# Mutating a minibinder against an RpiR-type helix-turn-helix domain

The target is an HTH RpiR-type domain-containing protein from Lachnospiraceae, and the sequence used may cover just one domain of it.

Target sequence: MLLEKLQEHKNFTAHEKDVAEYILSHLDQISELSAGELAKASYTSKATVVRLSQKLGLNGFQDLKITLTAEINQKSGSINCLQTSR

Starting minibinder, 78 residues: QIPDNDNASPLAVGMQIAEAARAGRVSAYVIRLSRKYVEDLRDMINEYDRAGGDTGMTAAEYALAKDAYEVLERVVNQ

Here is the predicted structure of the unmutated complex.
């Protein structure tokens, strides 16, 4: 579970934790972020974003976005009606 | 061609751009990528310097990033 790994921070450097915390705080926007945008927003570097993604067993941030978005959609689709307000 | 996507390591890409530039292959494509990746390399270097080296990047990788940065900076400023 990618969300659990992001919450655990297992073997993350301080900057990797900053990236993970930004992702967790902006889950609804993750599919729209580039690696460069995430790096700027978390005050890290694109290298740190890619390194975190690879530490999670993914090829890079593009694969992280795809996997995480799929995981979020599965959980949201089963429980949360507030996504469709209006 | 040089891979340029959200999966790509800025160090790996920066080194490939620098190699092309050192070989004299400074096309419009190489210049465009240099403008993009010089900032990524600068961010890597600054991050390492701020953290006192505690970034998950090795000293060898840091040296390679600085070397690639210098090449890309010259391309951008020509």
């Amino acid at each position: 579970m990618l969300l659990e790994k992001l919450q655990e921070h297992k073997n993350f450097t301080a900057h990797e934790k900053d990236v993970a915390e930004y992702i967790l705080s902006h889950l609804d926007q993750i599919s729209e972020l580039s690696a460069g945008e995430l790096a700027k927003a978390s005050y890290t570097s694109k290298a740190t974003v890619v390194r975190l993604s690879q530490k999670l067993g993914l090829n890079g941030f593009q694969d992280l976005k795809i996997t995480l978005t799929a995981e979020i959609n599965q959980k949201s689709g089963s429980i949360n009606c507030l996504q469709t307000s209006r | 061609q040089i891979p340029d996507n959200d999966n790509a390591s800025p160090l790996a890409v920066g080194m490939q751009i620098a190699e092309a530039a050192r070989a004299g292959r400074v096309s419009a494509y190489v210049i465009r990528l240099s403008r993009k990746y010089v900032e990524d390399l600068r961010d890597m270097i600054n991050e390492y310097d701020r953290a006192g080296g505690d970034t998950g990047m090795t000293a060898a990788e840091y040296a390679l990033a600085k070397d690639a940065y210098e090449v890309l900076e010259r391309v951008v400023n020509q």

The site on the target included helical residues such as His15, Lys46, Ala47, Thr48 and Arg51, the loop from Tyr43 to Ser45, and the stretch from Asn59 to Lys65. All structures and binding effects were computed, not measured. Each design below mutated the parent, meaning the best binder up to that point.

## E47D and G56V

The takeaway for E47D with G56V was that predicted binding deteriorated sharply. In the parent's second helix, Glu47 hydrogen-bonded to target His15, Ser45 and Thr48, while loop residue Gly56 grazed target Thr13 and Arg51. The mutant had no reliable pose, and either the shorter acid or the branched valine could have been responsible.

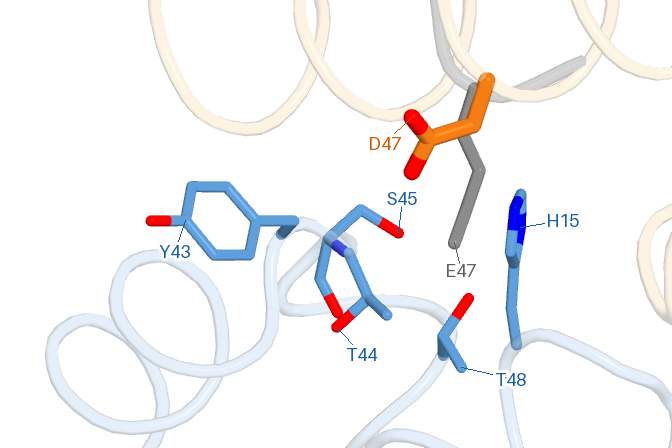
E47D overlaid on the parent's pose near target His15, Ser45 and Thr48, with the old side chain gray, the new one orange and target residues blue. These views use one predicted model apiece and draw its polar contacts as dashes; some don't hold up in repeat predictions, and the text doesn't count them.

## D40F

With D40F, modelled target engagement fell below the parent's. Asp40, in helix 2, had rested against target Lys46. Phenylalanine made no stable contact and the binder sat differently, suggesting that an acid suited this lysine better than an aromatic ring did.

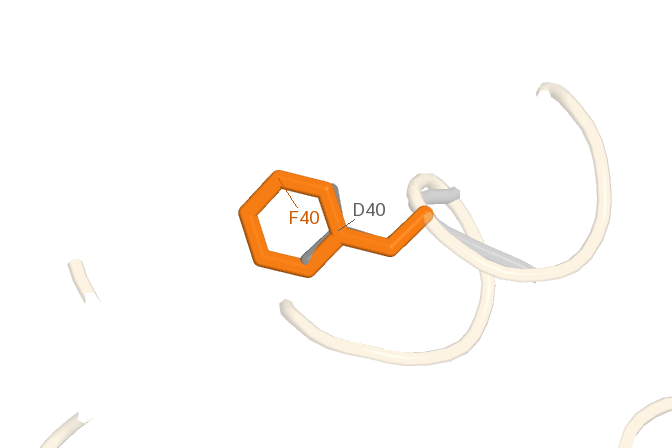
D40F with the parent overlaid on the new pose, and no target residue near enough to draw.

## N7Q

In this model, N7Q appeared to leave the binder much worse at binding. From its loop, Asn7 had hydrogen-bonded to the target backbone from Gly60 through Asp63, and to the Asp63 side chain. Glutamine gave no dependable pose, perhaps because its extra methylene pushed the amide out of register.

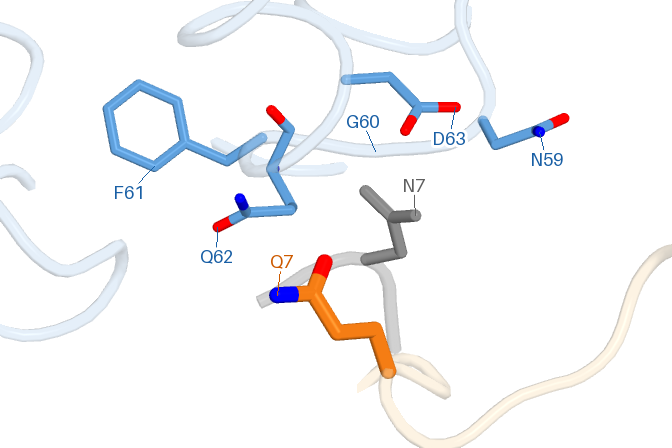
N7Q overlaid on the parent's pose beside target Asn59 through Asp63.

## D43Y and E47H

For D43Y with E47H, computed binding dropped far below the parent's. Asp43 had packed on target Ser45, one helical turn from Glu47 and its hydrogen bonds. With rings replacing both acids, the binder could not be placed confidently, and their separate effects remained unknown.

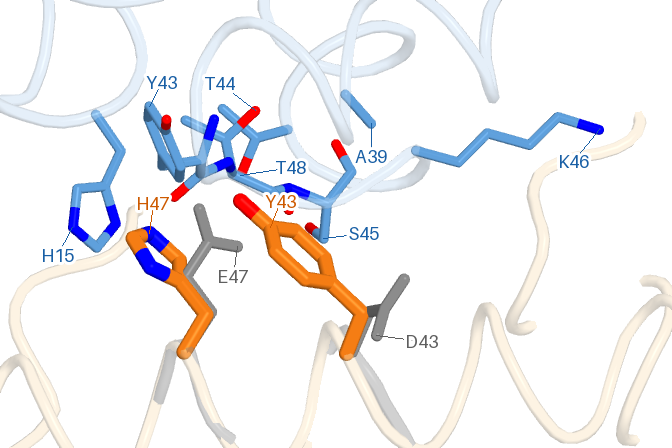
D43Y and E47H overlaid on the parent's pose near target His15, Ser45 and Thr48.

## A51Y and G56Q

The predicted effect of A51Y with G56Q was a large reduction in binding. Ala51, in helix 2, had only brushed target His15, and Gly56 also made little contact. Enlarging both may have crowded the interface, though no trustworthy pose emerged to show it.

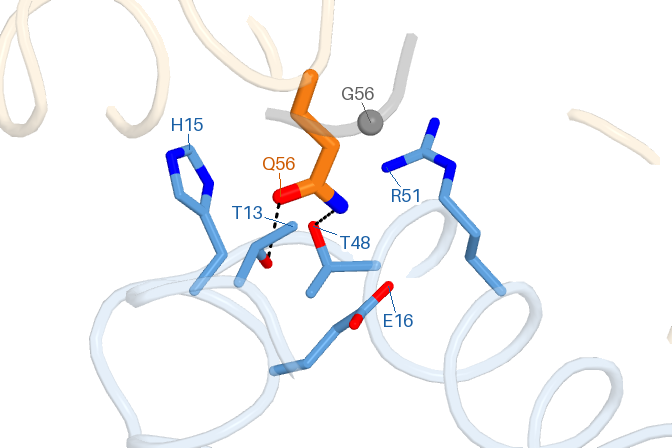
G56Q near target Thr13, Glu16 and Arg51.

## E47Q and G56E

The E47Q and G56E variant's predicted affinity sank below the parent's. Glutamine kept the length of Glu47 without its charge, while glutamate put an acid in the loop near target Arg51. The pose was uncertain, so neither mutation could be judged separately.

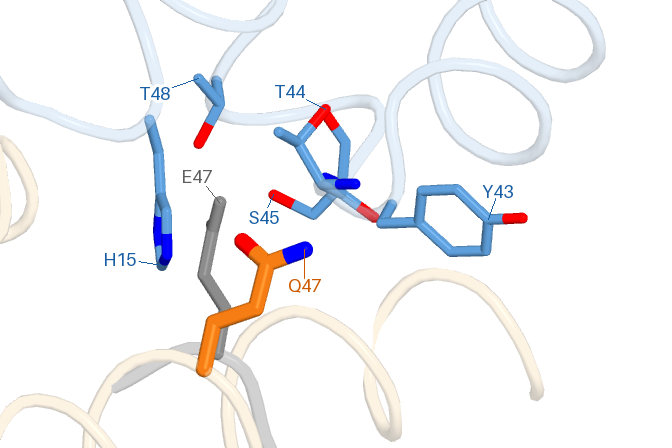
E47Q overlaid on the parent's pose near target His15, Ser45 and Thr48.

## E47Y

For E47Y, the takeaway was a steep decline in predicted binding. This mutation alone left the pose unresolved. A bulky phenol probably could not reproduce the carboxylate's hydrogen bonds to target His15, Ser45 and Thr48.

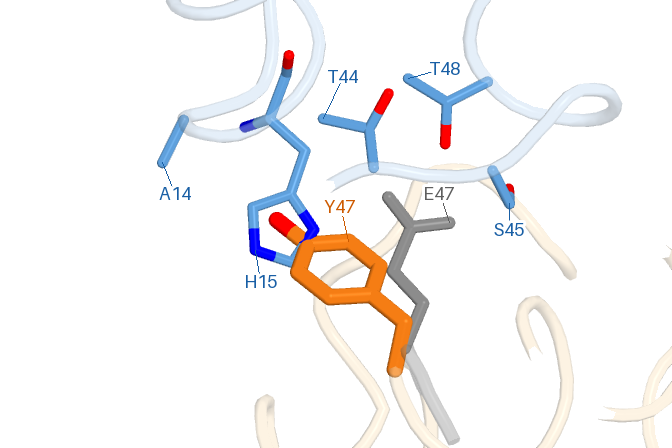
E47Y overlaid on the parent's pose near target His15, Ser45 and Thr48.

## M57Y

With M57Y, modelled target engagement improved greatly. Loop residue Met57 had scarcely reached target Arg51. Tyrosine packed against both Arg51 and Ala47 of the target and hydrogen-bonded to the Ala47 backbone. Its flat ring probably offered the arginine a broader surface than the flexible methionine had. This design became the parent.

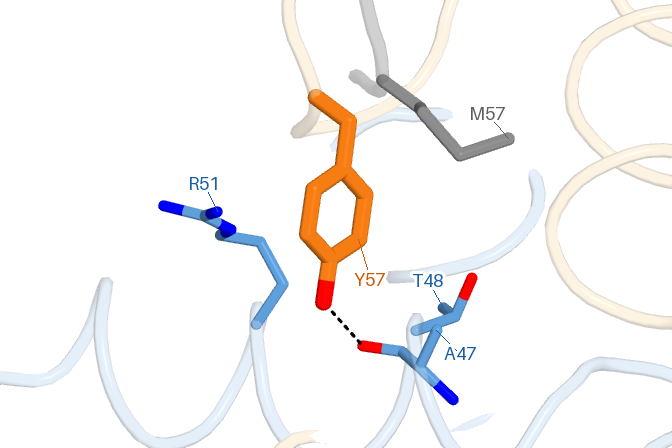
M57Y beside target Ala47, Thr48 and Arg51.

## E47N

In the model, E47N made the binder far weaker than its new parent. No convincing pose remained. Asparagine is shorter than glutamate and neutral, so it may have lacked the reach or the charge to hold target His15, Ser45 and Thr48 together.

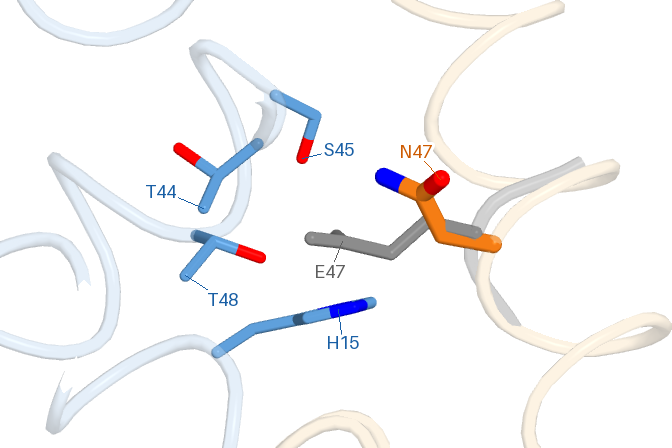
E47N overlaid on the parent's pose near target His15, Ser45 and Thr48.

## G56N

For G56N, computed binding deteriorated severely. Gly56 had lain lightly against target Thr13, Glu16 and Arg51, and asparagine left the binder without a reliable placement. Such faint contacts did not explain the loss, although limited room in the loop was one possibility.

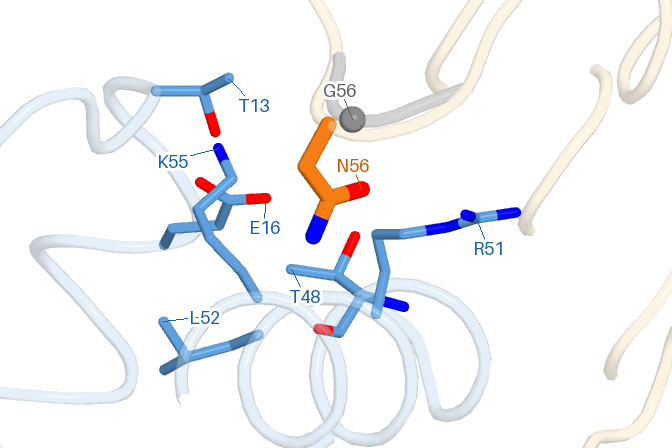
G56N overlaid on the parent's pose near target Thr13, Glu16 and Arg51.

## A12P and V38A

Judged against the parent, A12P with V38A greatly reduced predicted binding. Neither position steadily touched the target, before or after. Proline in helix 1 and a smaller side chain in helix 2 may have disturbed the binder's own fold.

Elsewhere, Asn7 lost its hydrogen bond to the target Asp63 side chain, Tyr57 lost its bond to target Ala47, and Asp40 stopped packing on target Lys46. New contacts, including a salt bridge from Asp43 to target Lys40, evidently did not compensate.

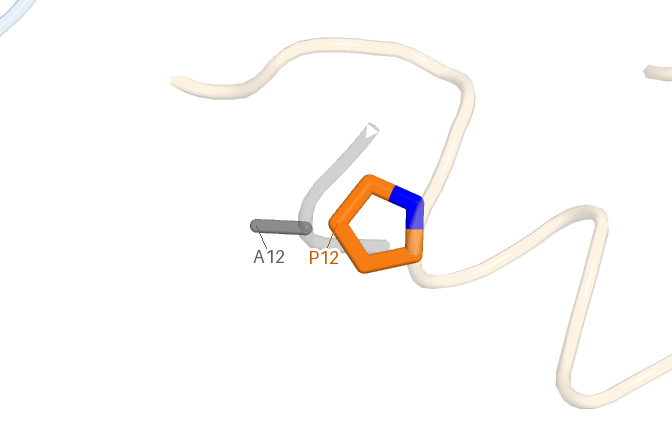
A12P, with no target residue near enough to draw.

## S9D and G56S

The S9D and G56S variant's predicted affinity rose above the parent's. Loop residue Ser9 had only skimmed target Val50, whereas Asp9 formed a salt bridge with target Arg51. Ser56 packed on the same arginine, perhaps small enough to fit where asparagine had not.

Binder Arg50 gained a hydrogen bond to the target Tyr43 backbone, while Tyr57 lost its bond to target Ala47. Neither mutation was tested alone, so the credit belonged to the pair. Both were carried forward with M57Y as the new parent.

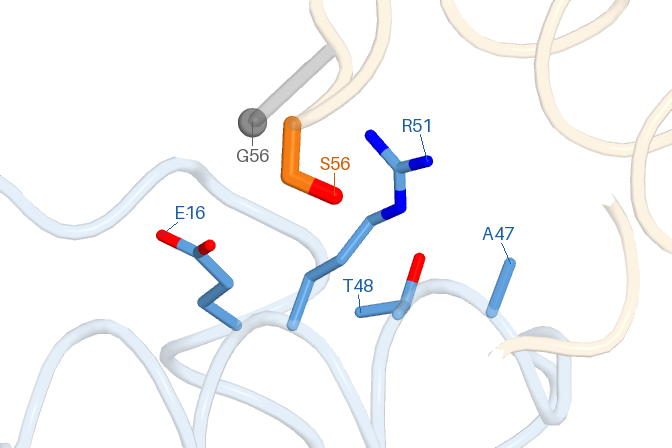
G56S near target Glu16, Ala47, Thr48 and Arg51.

## E47D

The takeaway for E47D alone was much poorer predicted binding. Aspartate kept the charge and still hydrogen-bonded to target Ser45 and Thr48, but it lost the hydrogen bond to target His15. Tyr57 also stopped packing on target Arg51. The length of glutamate therefore seemed to matter, since charge alone did not suffice.

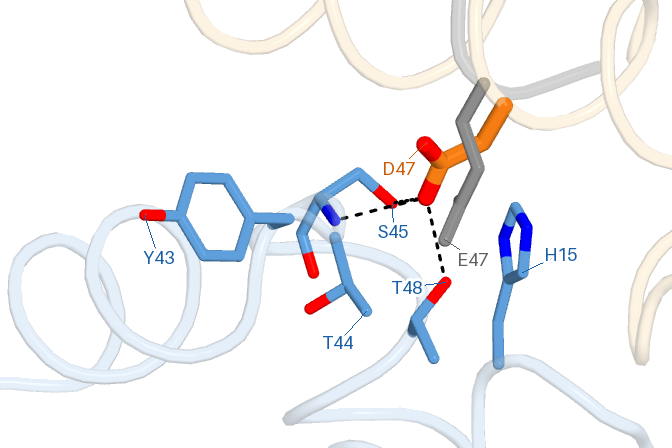
E47D beside target His15, Ser45 and Thr48.

## N7S and P10L

With N7S and P10L, modelled engagement fell far short of the parent's. Serine removed the amide that bonded to the target backbone, and leucine replaced Pro10, which had packed on target Lys46 and Ala47 from helix 1. Either could have caused the loss of a credible pose.

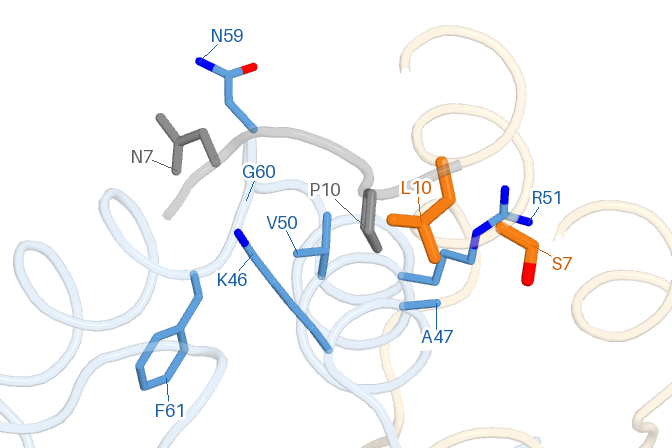
N7S and P10L overlaid on the parent's pose near target Lys46, Ala47 and Asn59 through Phe61.

## N7T and E47Y

N7T with E47Y appeared in the model to leave a much poorer binder, with no settled pose. The hydrogen-bonding side chains of Asn7 and Glu47 were both replaced. E47Y had already been damaging alone, so this revealed little about threonine.

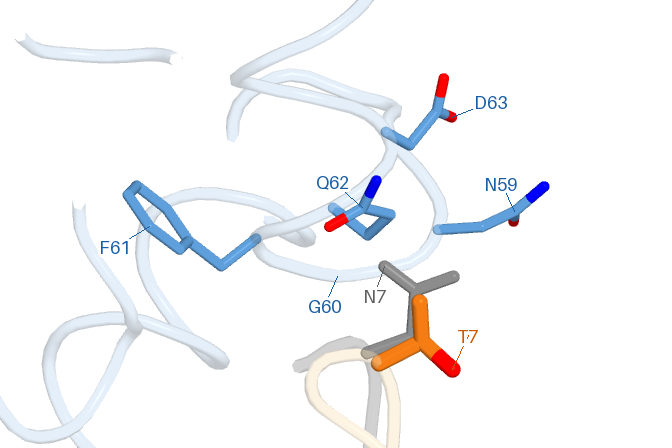
N7T beside target Asn59 through Asp63.

## D6Y and R50Q

For D6Y with R50Q, computed binding declined steeply and the pose became uncertain. Loop residue Asp6 had formed a salt bridge with target Lys65 and hydrogen-bonded to the backbone of target Ala35 and Phe61. Tyrosine removed that charge, while glutamine shortened the helix 2 side chain that had reached target Tyr43. Both may have contributed.

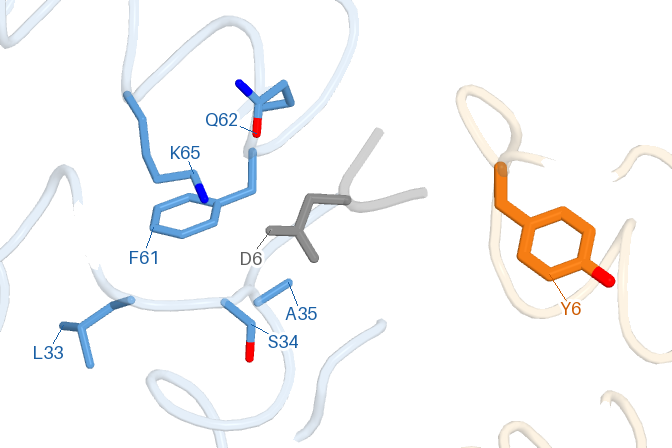
D6Y overlaid on the parent's pose near target Ala35, Phe61 and Lys65.

## D40R and E47Y

The expected effect of D40R with E47Y was a large loss of binding, and no firm pose emerged. In this parent, Asp40 formed a salt bridge with target Lys46, which arginine would be expected to repel. E47Y could, however, have accounted for the loss by itself.

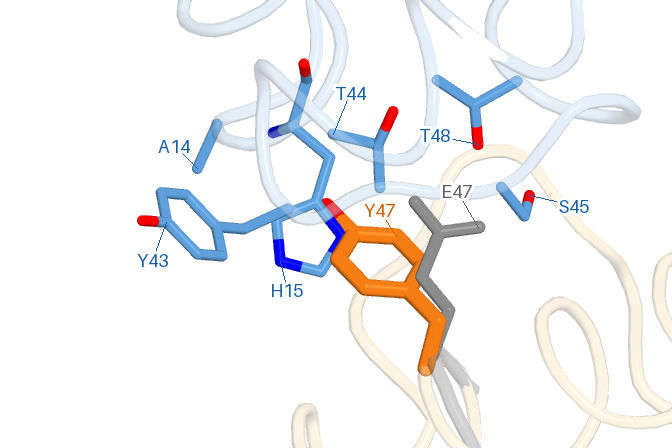
E47Y overlaid on the parent's pose near target His15, Ser45 and Thr48.

## D6V and D43I

The D6V and D43I variant's predicted affinity sank far below the parent's. Branched hydrophobic side chains replaced acids beside target Lys65 and Ser45, probably a poor match for those polar neighbors. With no dependable pose, their contributions could not be separated.

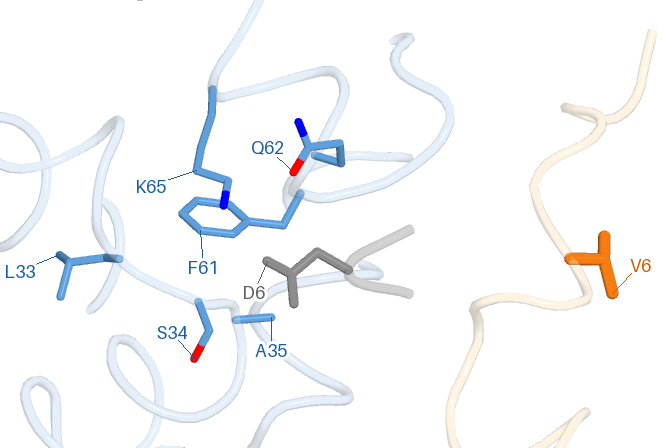
D6V overlaid on the parent's pose near target Ala35, Phe61 and Lys65.

## D6N and E61R

For D6N with E61R, the takeaway was that predicted binding deteriorated greatly. Asparagine kept the shape of Asp6 but not the charge that paired with target Lys65. In helix 3, Glu61 had formed a salt bridge with target Arg51, and arginine reversed its charge. Either change might explain why the pose was no longer clear.

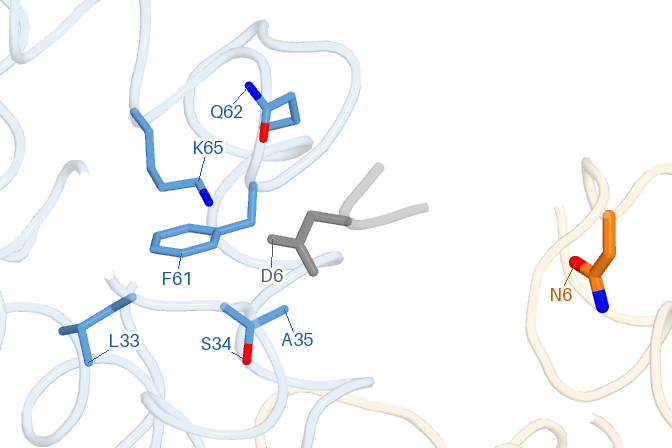
D6N overlaid on the parent's pose near target Ala35, Phe61 and Lys65.

## What this target wants from a binder

The best design carried S9D, G56S and M57Y. It had a confidently modelled interface and was predicted to bind far better than the starting minibinder.

Final sequence: QIPDNDNADPLAVGMQIAEAARAGRVSAYVIRLSRKYVEDLRDMINEYDRAGGDTSYTAAEYALAKDAYEVLERVVNQ

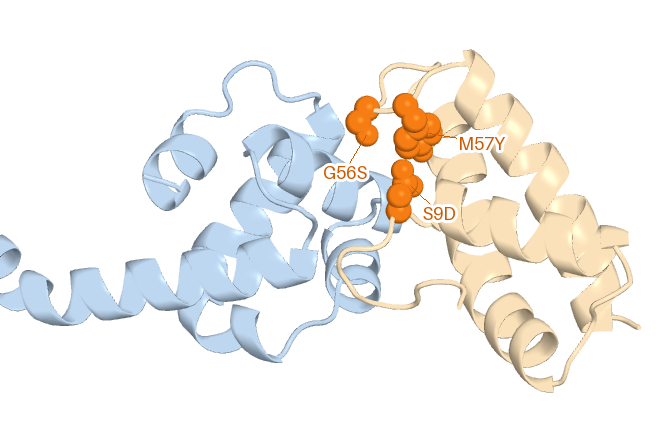
The final complex, with the target pale blue, the binder pale orange and the mutated side chains as orange spheres.

The predictions favored keeping Asn7, whose short amide met the target backbone from Gly60 to Asp63, and Glu47, whose long acidic side chain joined target His15, Ser45 and Thr48. Every design that replaced either fared worse, even with conservative substitutions. Asp6 beside target Lys65 and Asp40 beside target Lys46 also looked worth keeping, although Asp6 was only ever mutated alongside another residue.

The predicted gains centered on target Arg51. Tyr57 supplied an aromatic surface and gave the clearest improvement. Asp9 and the small Ser56 helped as a pair, while Glu61 provided another opposing charge.

The predictions argued against stripping acids from beside the target's basic residues, putting anything larger than serine at binder position 56, or making mutations likely to unsettle the binder's helices.